The target was the protein AAEL001213-PA, or possibly a single domain of it. Its binding site was largely helical, with a loop among the helical stretches, and mixed charged with hydrophobic side chains.

Target sequence: MKLRQIEQFSSLDASIREFTNNLNTLEREFLEFKADLPIHYVRREDYVRGQTVIEAKLDAVFNKLEVVQQHRLAGGKNG

The starting binder was an antibody Fv: VH: QVQLKQSGPGLVQPGGSLSITCTVSGFSLTTYSIHWVRQSPGKGLEWLGVIYGDGVAQYNTPFTSRLSINKDNSKSQVFFKMNSLQSNDTAIYYCARRAVGTLGAFGYWGQGTLVTVSA VL: DIQMTQSPVILSVSPGERVSFSCRASQSISTNLHWYQQRTNGSPRLLIKYASSLESGIPSRFSGSGSGTDFTLSINSVESEDIADYYCQQSNQKPYTFGAGTKLELK

Predicted complex (target, then binder):
Amino acid sequence: MKLRQIEQFSSLDASIREFTNNLNTLEREFLEFKADLPIHYVRREDYVRGQTVIEAKLDAVFNKLEVVQQHRLAGGKNG
Amino acid sequence: QVQLKQSGPGLVQPGGSLSITCTVSGFSLTTYSIHWVRQSPGKGLEWLGVIYGDGVAQYNTPFTSRLSINKDNSKSQVFFKMNSLQSNDTAIYYCARRAVGTLGAFGYWGQGTLVTVSA
Amino acid sequence: DIQMTQSPVILSVSPGERVSFSCRASQSISTNLHWYQQRTNGSPRLLIKYASSLESGIPSRFSGSGSGTDFTLSINSVESEDIADYYCQQSNQKPYTFGAGTKLELK
């Protein structure tokens, strides 16, 4: 059935767009956070917590990328 | 020193439009995002959206069709525009900037702009 | 969206007493929870960031604790200037969301 394959590609395309938007947002937030370092005194505790938030967001992006990659490999094997 | 100053209060007819200017000082709009939050009797504090340093805006889903956030970096001004206001849009509207060392805690706020939508 | 539930709605205490404010998230937000004070006719004022980190310039009588879904703001000895509404806010994901607030009043 060709309709099922078209729906799977549309879902993957939507996922890639969402991932791209999330990555762009993360980049904006990272650059904004990084701007504090040369301009302002940042307490060590605040810096560590901010870094931890960034690391968690990077892990989430990495996990989403891995899922997208697995869908591409599965689609290639089936198709 | 960081300051956010908002344009004054407004009275809006139902179906009308709201425009608020947030003028910032002590930091660059090319570096820092500006967020918008409103406070209403019905829903309390509500995050509306953000404009980032590169000029891209992101909106809370219920407002995507009627909210526009723009800015002029050289004038240090952020422009908030919302259309199709109804009585439940009566609120105090704030612009805000994140606290140093955070990604989502608002350490600096404008003084607020009271917007009243008459019945 | 992540719902933030604050309790109680109103706290009535005498000066010098310890008071605690409760905030609960509908799903885990790790420590991405911030506390604000709002006095009558004022803008929100950031008190605590990331559940427990005191913002610069905030008196040490304020403290915060918690992680995951349950969070507490405490004032160890209430002063008259602490009369205000108190709000929690999560930044774990957009849209950022706030609790409905707890009003602190003196007896």
């Amino acid at each position: 059935m060709k309709l099922r394959q078209i729906e799977q590609f549309s879902s993957l395309d939507a996922s890639i767009r969402e991932f791209t938007n999330n990555l762009n947002t993360l980049e904006r937030e990272f650059l904004e956070f990084k701007a504090d370092l040369p301009i302002h005194y940042v307490r060590r505790e605040d810096y560590v917590r901010g870094q931890t938030v960034i690391e968690a967001k990077l892990d989430a992006v990495f996990n989403k990328l891995e899922v997208v990659q697995q869908h591409r490999l599965a689609g290639g094997k089936n198709g | 020193q960081v300051q956010l100053k908002q344009s004054g209060p407004g009275l809006v007819q139902p179906g009308g439009s709201l425009s608020i200017t947030c003028t910032v000082s002590g930091f660059s709009l090319t570096t820092y995002s500006i967020h918008w939050v409103r406070q209403s009797p019905g829903k309390g504090l509500e995050w509306l959206g953000v404009i980032y340093g590169d000029g891209v805006a992101q909106y809370n889903t219920p407002f995507t069709s009627r909210l526009s956030i723009n800015k002029d970096n050289s004038k240090s001004q952020v422009f908030f525009k919302m259309n199709s206001l109804q009585s439940n849009d009566t609120a105090i509207y704030y612009c805000a900037r994140r606290a140093v060392g955070t990604l989502g805690a608002f350490g600096y706020w404008g003084q607020g702009t009271l917007v009243t939508v008459s019945a | 969206d992540i719902q933030m539930t604050q309790s109680p709605v109103i706290l009535s205490v005498s000066p010098g007493e310890r008071v605690s404010f409760s905030c609960r998230a509908s799903q885990s937000i790790s420590t991405n929870l911030h506390w604000y004070q709002q006095r009558t006719n004022g803008s929100p004022r950031l008190l605590i960031k990331y559940a427990s980190s005191l913002e610069s310039g905030i008196p040490s009588r304020f403290s915060g604790s918690g992680s995951g879904t349950d969070f507490t703001l405490s004032i160890n000895s209430v002063e008259s200037e602490d009369i205000a509404d108190y709000y929690c806010q999560q930044s774990n994901q957009k849209p950022y969301t706030f609790g409905a607030g707890t009003k602190l009043e003196l007896k």

Numbering ran sequentially along each chain; binder residues carry VH or VL, and target residues have no prefix. All structures and outcomes were computed, not measured. Each round modified the template, the best design so far, and was compared with it.

The first round tested VH G101F in CDR-H3, where the glycine backbone hydrogen-bonded to D36. The substitution was expected to leave binding about as it was. No reliable pose emerged to show where the ring sat, and the starting design remained the template.

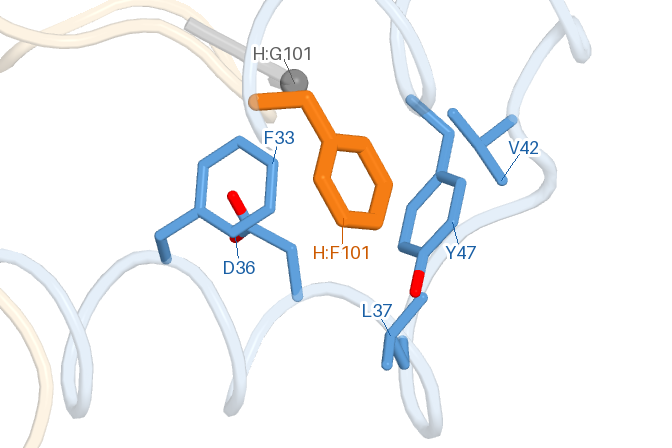
VH G101F near F33, D36 and L37, with the old side chain gray, the new one orange and target residues blue. Only one of the repeated predictions is pictured each time, with dashes for its possible hydrogen bonds; only those that persist from model to model count as bonds in the text.

Round 2 combined VH T31A, at a CDR-H1 residue grazing E32 and A35, with VH L103Y, at a CDR-H3 residue packed against E29, F33, V53 and I54. The pair was flagged as probably looser than the template. Without a dependable pose, the loss could not be explained.

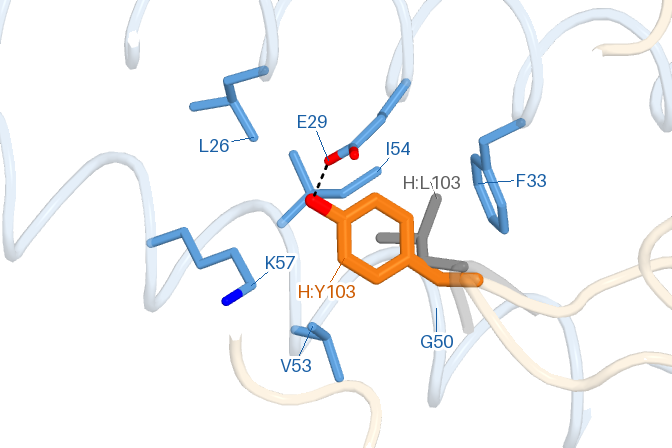
VH L103Y near E29, F33, V53 and I54.

Round 3 joined VH L103Y to VH V100P, VL Y50E and VL N92F. The valine had lain against D36, H40 and V42, the VL tyrosine against R49 and V53, and the asparagine lightly against K57. If adopted, the set was predicted to hold the target more tightly, and it became the template. VH Y103 additionally reached G50, and VL F92 covered A56, K57 and A60, while VH P100 kept only H40 and VL E50 only R49. The added aromatic packing plausibly helped, although no substitution could be credited individually.

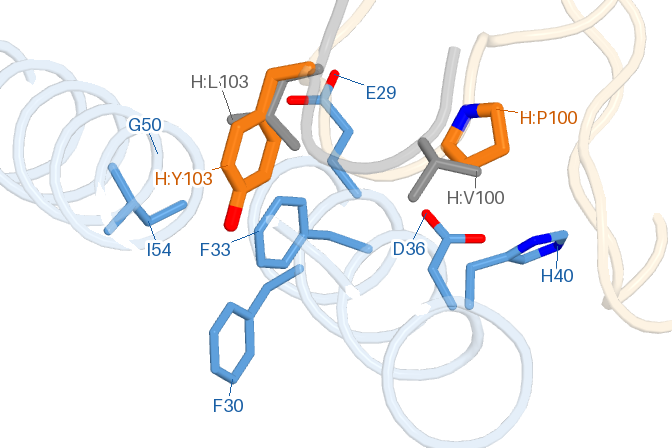
VH L103Y and VH V100P near F33, H40 and I54.

Round 4 introduced VH Y32F, VH Q58L, VH R98T and VL L54V. VH Y32 had hydrogen-bonded to D36 and VH Q58 to T25, VH R98 had formed salt bridges with E32 and D36, and VL L54 had brushed R43. With these changes, the modelled hold loosened. VH T98 hydrogen-bonded to E32, but the other polar links disappeared, a likely cost even though VH R97 now paired with D36.

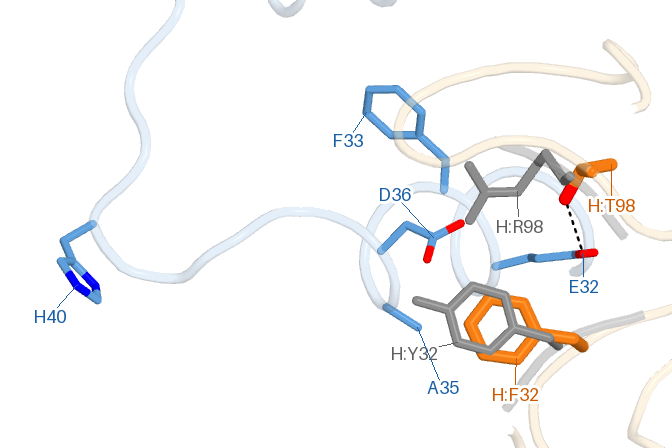
VH Y32F and VH R98T near E32 and D36.

Round 5 tested VH T31A alone, trimming the threonine at the edge of E32 and A35. Afterwards, the predicted affinity was lower. No trustworthy pose explained this, but the result suggested that the alanine may have contributed to the loss in round 2.

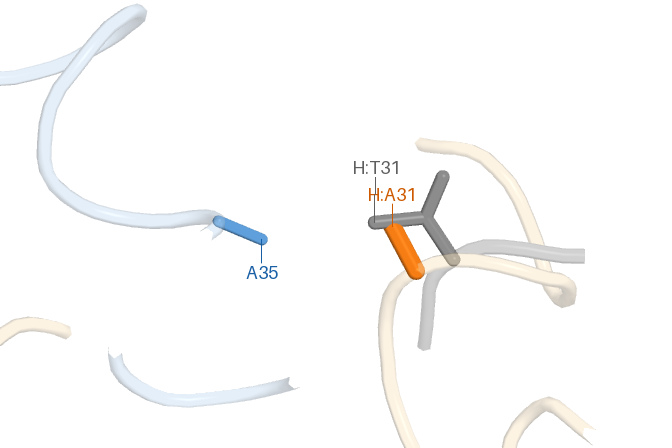
VH T31A beside A35.

Round 6 made VH Y32N, VH R98Y, VH Y103F and VL S52L, at residues that had engaged D36, the E32/D36 pair, the hydrophobic patch around F33 and I54, and R49, respectively. The set was expected to weaken binding. VH Y98 turned to E29 and E32 without salt bridges, VH F103 lost G50, V53 and I54, and the other two made little or no contact. Lost charge pairing and packing probably both mattered.

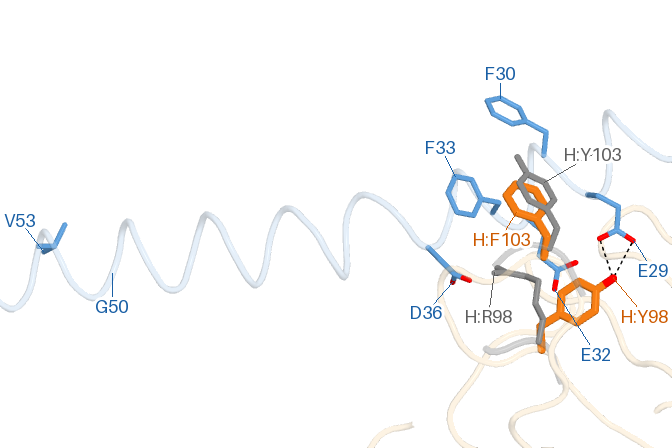
VH Y103F and VH R98Y near E29, E32 and F33.

Round 7 isolated VL L54V, in CDR-L2 at the fringe of R43. It was judged probably indistinguishable from the template, which was kept. Valine skimmed R43 just as leucine had, suggesting a peripheral position.

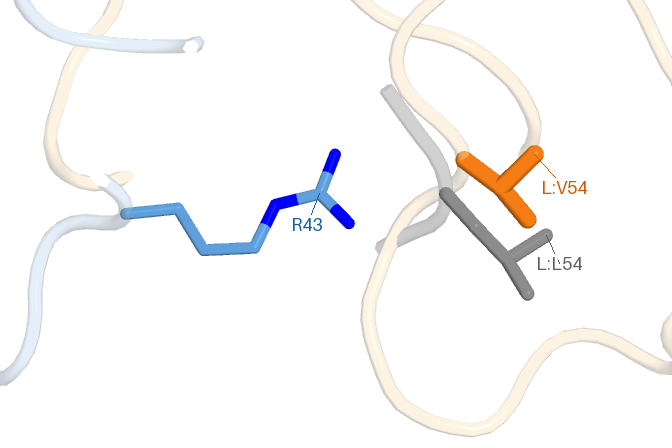
VL L54V beside R43.

Round 8 tested VL K49Y at a framework lysine that by then only grazed D46. Were it adopted, the target was predicted to be held more weakly. The tyrosine hydrogen-bonded to D46, but bonds from VL N32 to K57 and VL S53 to R43 vanished. The bulkier ring may have unsettled its neighbours.

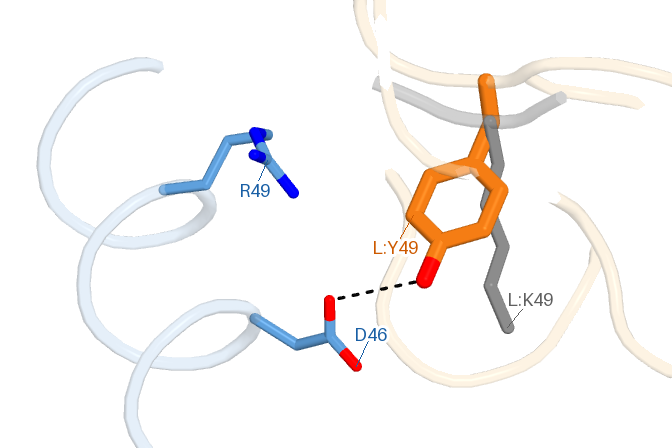
VL K49Y near D46 and R49.

Round 9 introduced VH G101W, where glycine offered only its backbone bond to D36. With tryptophan, the computed hold tightened, and this design became the template. The residue kept that bond, packed against F33, D36, L37, H40, Y41, V42 and D46, and hydrogen-bonded to the Y41 backbone. The indole apparently filled vacant space beside the loop while supplying a donor that phenylalanine lacks, though round 1 had used a different template.

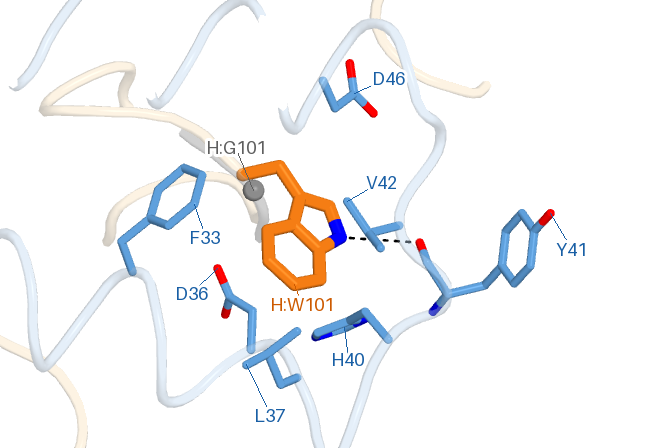
VH G101W among F33, L37, H40, Y41 and V42.

Round 10 paired VH R98L with VH Y103R, replacing the partner of E32 and D36 and the ring lying across F33, V53 and I54. Afterwards, the predicted affinity was far lower. No credible pose was obtained, but leucine cannot form salt bridges, and arginine probably suited the hydrophobic patch poorly.

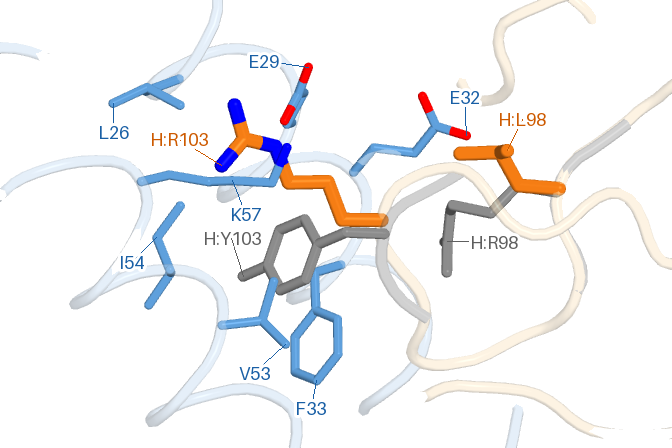
VH Y103R and VH R98L, overlaid on the template pose, near E32, F33 and I54.

Round 11 combined VH D54W, VH Q58T, VH Y103M and VL K94V. VH D54 and VL K94 had formed salt bridges with R28 and E29, respectively, VH Q58 had bonded to T25, and VH Y103 had covered the patch. The set was expected to weaken binding greatly. The pose was unresolved, so the removal of charges and an aromatic ring offered only a tentative explanation.

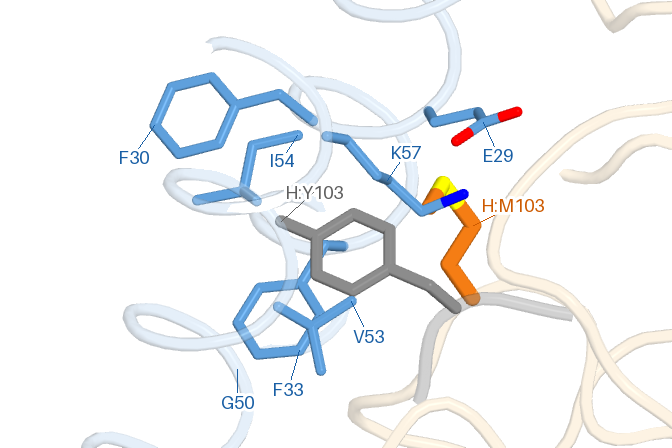
VH Y103M, overlaid on the template pose, near F33, V53 and I54.

Round 12 made VH T31D, at the margin of E32 and A35, together with the reversions VH W101G, VH Y103L and VL F92N, whose rings had packed beside the loop, on the patch and around K57. The variant was flagged as probably far looser. It gave no reliable pose, but the loss of so much aromatic surface was a plausible cause.

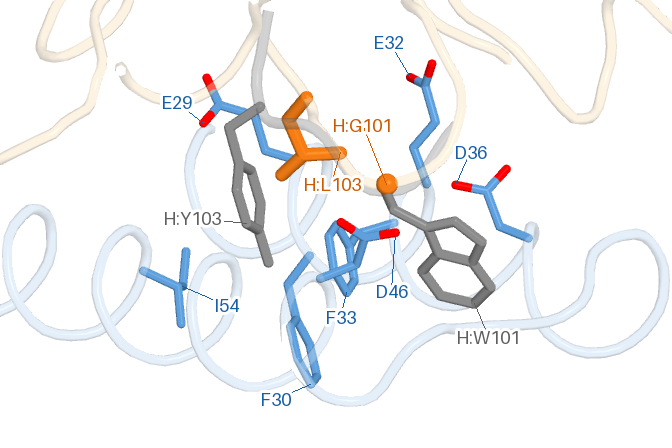
VH W101G and VH Y103L, overlaid on the template pose, near F33, D36 and I54.

Round 13 tested VH S33N, VH W101F, VH Y103K and VL S30D. VH S33 had bonded to E32, the two rings had flanked F33, and VL S30 had brushed T52 and A56. If adopted, these changes were predicted to hold the target more weakly. The pose shifted: VH N33 retained E32, but VH F101 lost Y41, V42 and D46, while VH K103 and VL D30 made no lasting contact. Reduced CDR-H3 packing was the likely cause.

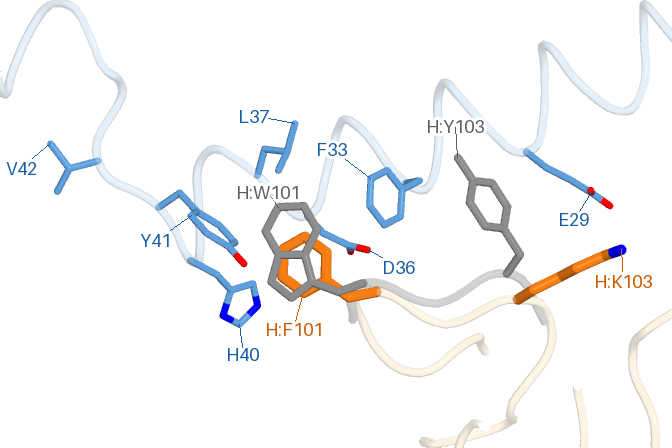
VH W101F and VH Y103K near F33, L37 and Y41.

Round 14 isolated VH Y103L, at a tyrosine spanning E29, F30, F33, G50, V53, I54 and K57. With leucine, the modelled hold loosened sharply. Its packing shrank to E29 and F33, and VH W101 lost its bond to Y41. In this template, hydrophobicity without the reach of tyrosine seemed insufficient.

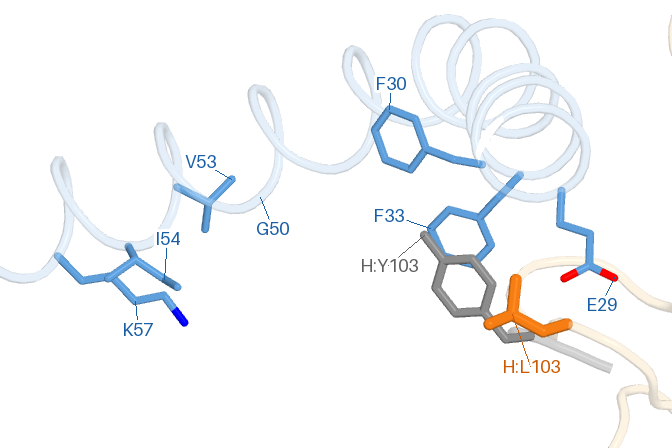
VH Y103L near E29, F33, V53 and I54.

Round 15 paired VH T31A, beside E32 and A35, with VH R97H, at a residue lacking stable target contact. Afterwards, the predicted affinity was higher, and the pair entered the template. Neither position changed its contacts, but VH Y32 gained packing on A35 and hydrogen bonds to the A35 and D36 backbones. The benefit was presumably indirect and dependent on context, since VH T31A alone had fared worse in an earlier template.

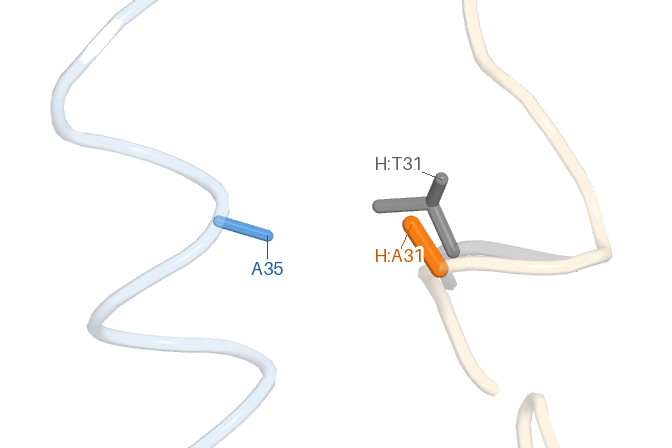
VH T31A beside A35.

Round 16 tested VH Y103K alone, replacing the ring on F33, V53 and I54. It was expected to weaken binding greatly. Lysine merely skimmed E29 and F33, and VH W101 lost its bond to Y41 and its packing on V42 and D46. As in round 14, the tyrosine appeared to help seat the tryptophan.

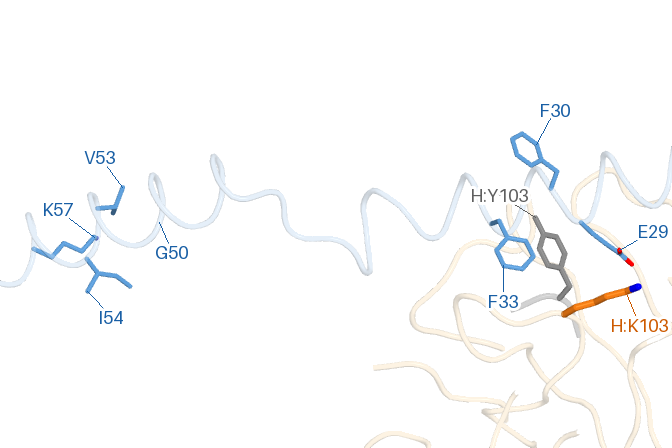
VH Y103K near E29, F33 and I54.

Round 17 combined VH L29D, at a residue with no stable target contact, with VH W101G, VH Y103L and VL E50Y, whose predecessors had packed on the loop, the patch and R49. The variant was judged probably far looser. No dependable pose emerged, although the result was consistent with a need for the CDR-H3 rings.

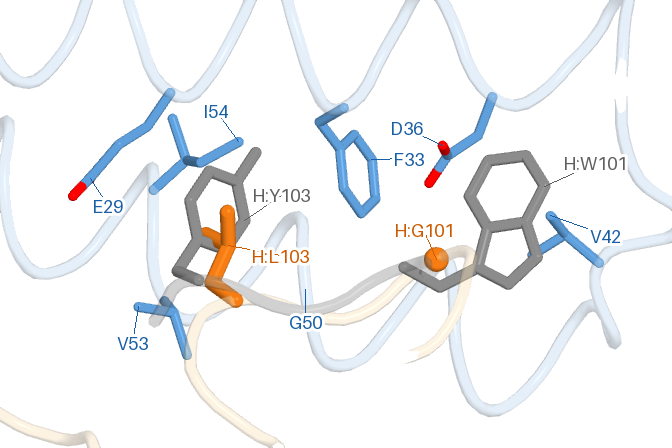
VH W101G and VH Y103L near F33, V42 and I54.

Round 18 paired VH P100I, at the proline resting on H40, with VH W101G, at the tryptophan extending from F33 to D46. Were they adopted, the target was predicted to be held far more weakly. Isoleucine added packing on D36, but glycine kept only the backbone bond, probably leaving the space beside the loop empty.

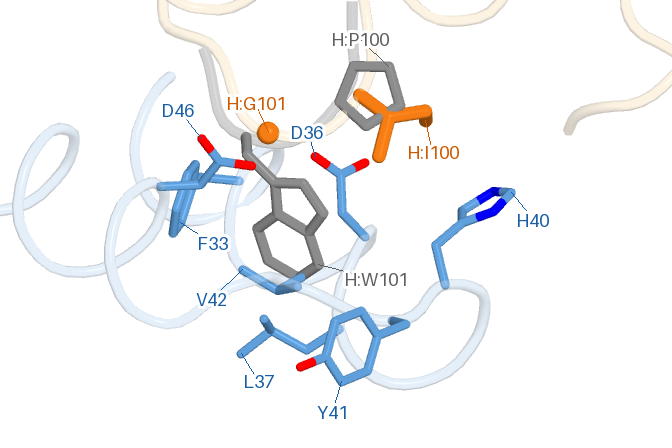
VH W101G and VH P100I near D36, H40 and V42.

The best design overall came from round 15 and carried VH T31A, VH R97H, VH V100P, VH G101W, VH L103Y, VL Y50E and VL N92F. It was predicted to bind far better than the starting design, with moderate confidence in the modelled interface.

Its sequence was: VH: QVQLKQSGPGLVQPGGSLSITCTVSGFSLTAYSIHWVRQSPGKGLEWLGVIYGDGVAQYNTPFTSRLSINKDNSKSQVFFKMNSLQSNDTAIYYCAHRAPWTYGAFGYWGQGTLVTVSA VL: DIQMTQSPVILSVSPGERVSFSCRASQSISTNLHWYQQRTNGSPRLLIKEASSLESGIPSRFSGSGSGTDFTLSINSVESEDIADYYCQQSFQKPYTFGAGTKLELK

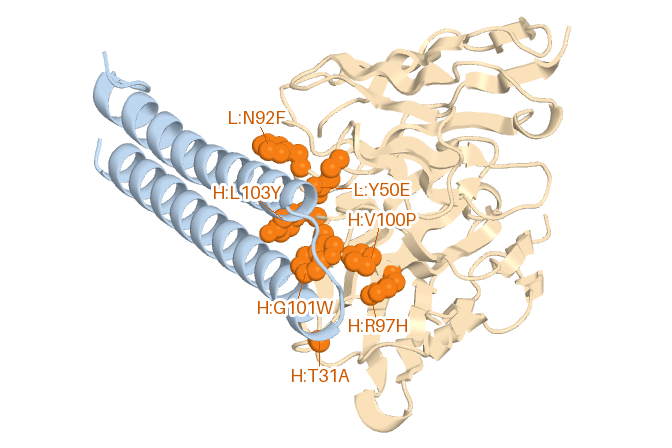
The final complex, with the target pale blue, the binder pale orange and side chains differing from the start as orange spheres.

The predictions most clearly favored large aromatic side chains with hydrogen-bonding groups in CDR-H3: VH W101 against F33, L37 and the H40–V42 loop, and VH Y103 across F33, V53 and I54. Less direct evidence supported an aromatic VL F92 near K57, the hydroxyl of VH Y32 at D36, and complementary charges, with VH R98 facing E32 and D36, VH D54 facing R28 and VL K94 facing E29. VL L54 tolerated valine, whereas VH A31 appeared in an improved design only alongside VH H97. The predictions argued against shrinking either CDR-H3 ring, placing a positive charge at VH 103, stripping the salt bridges, or introducing tyrosine at VL 49.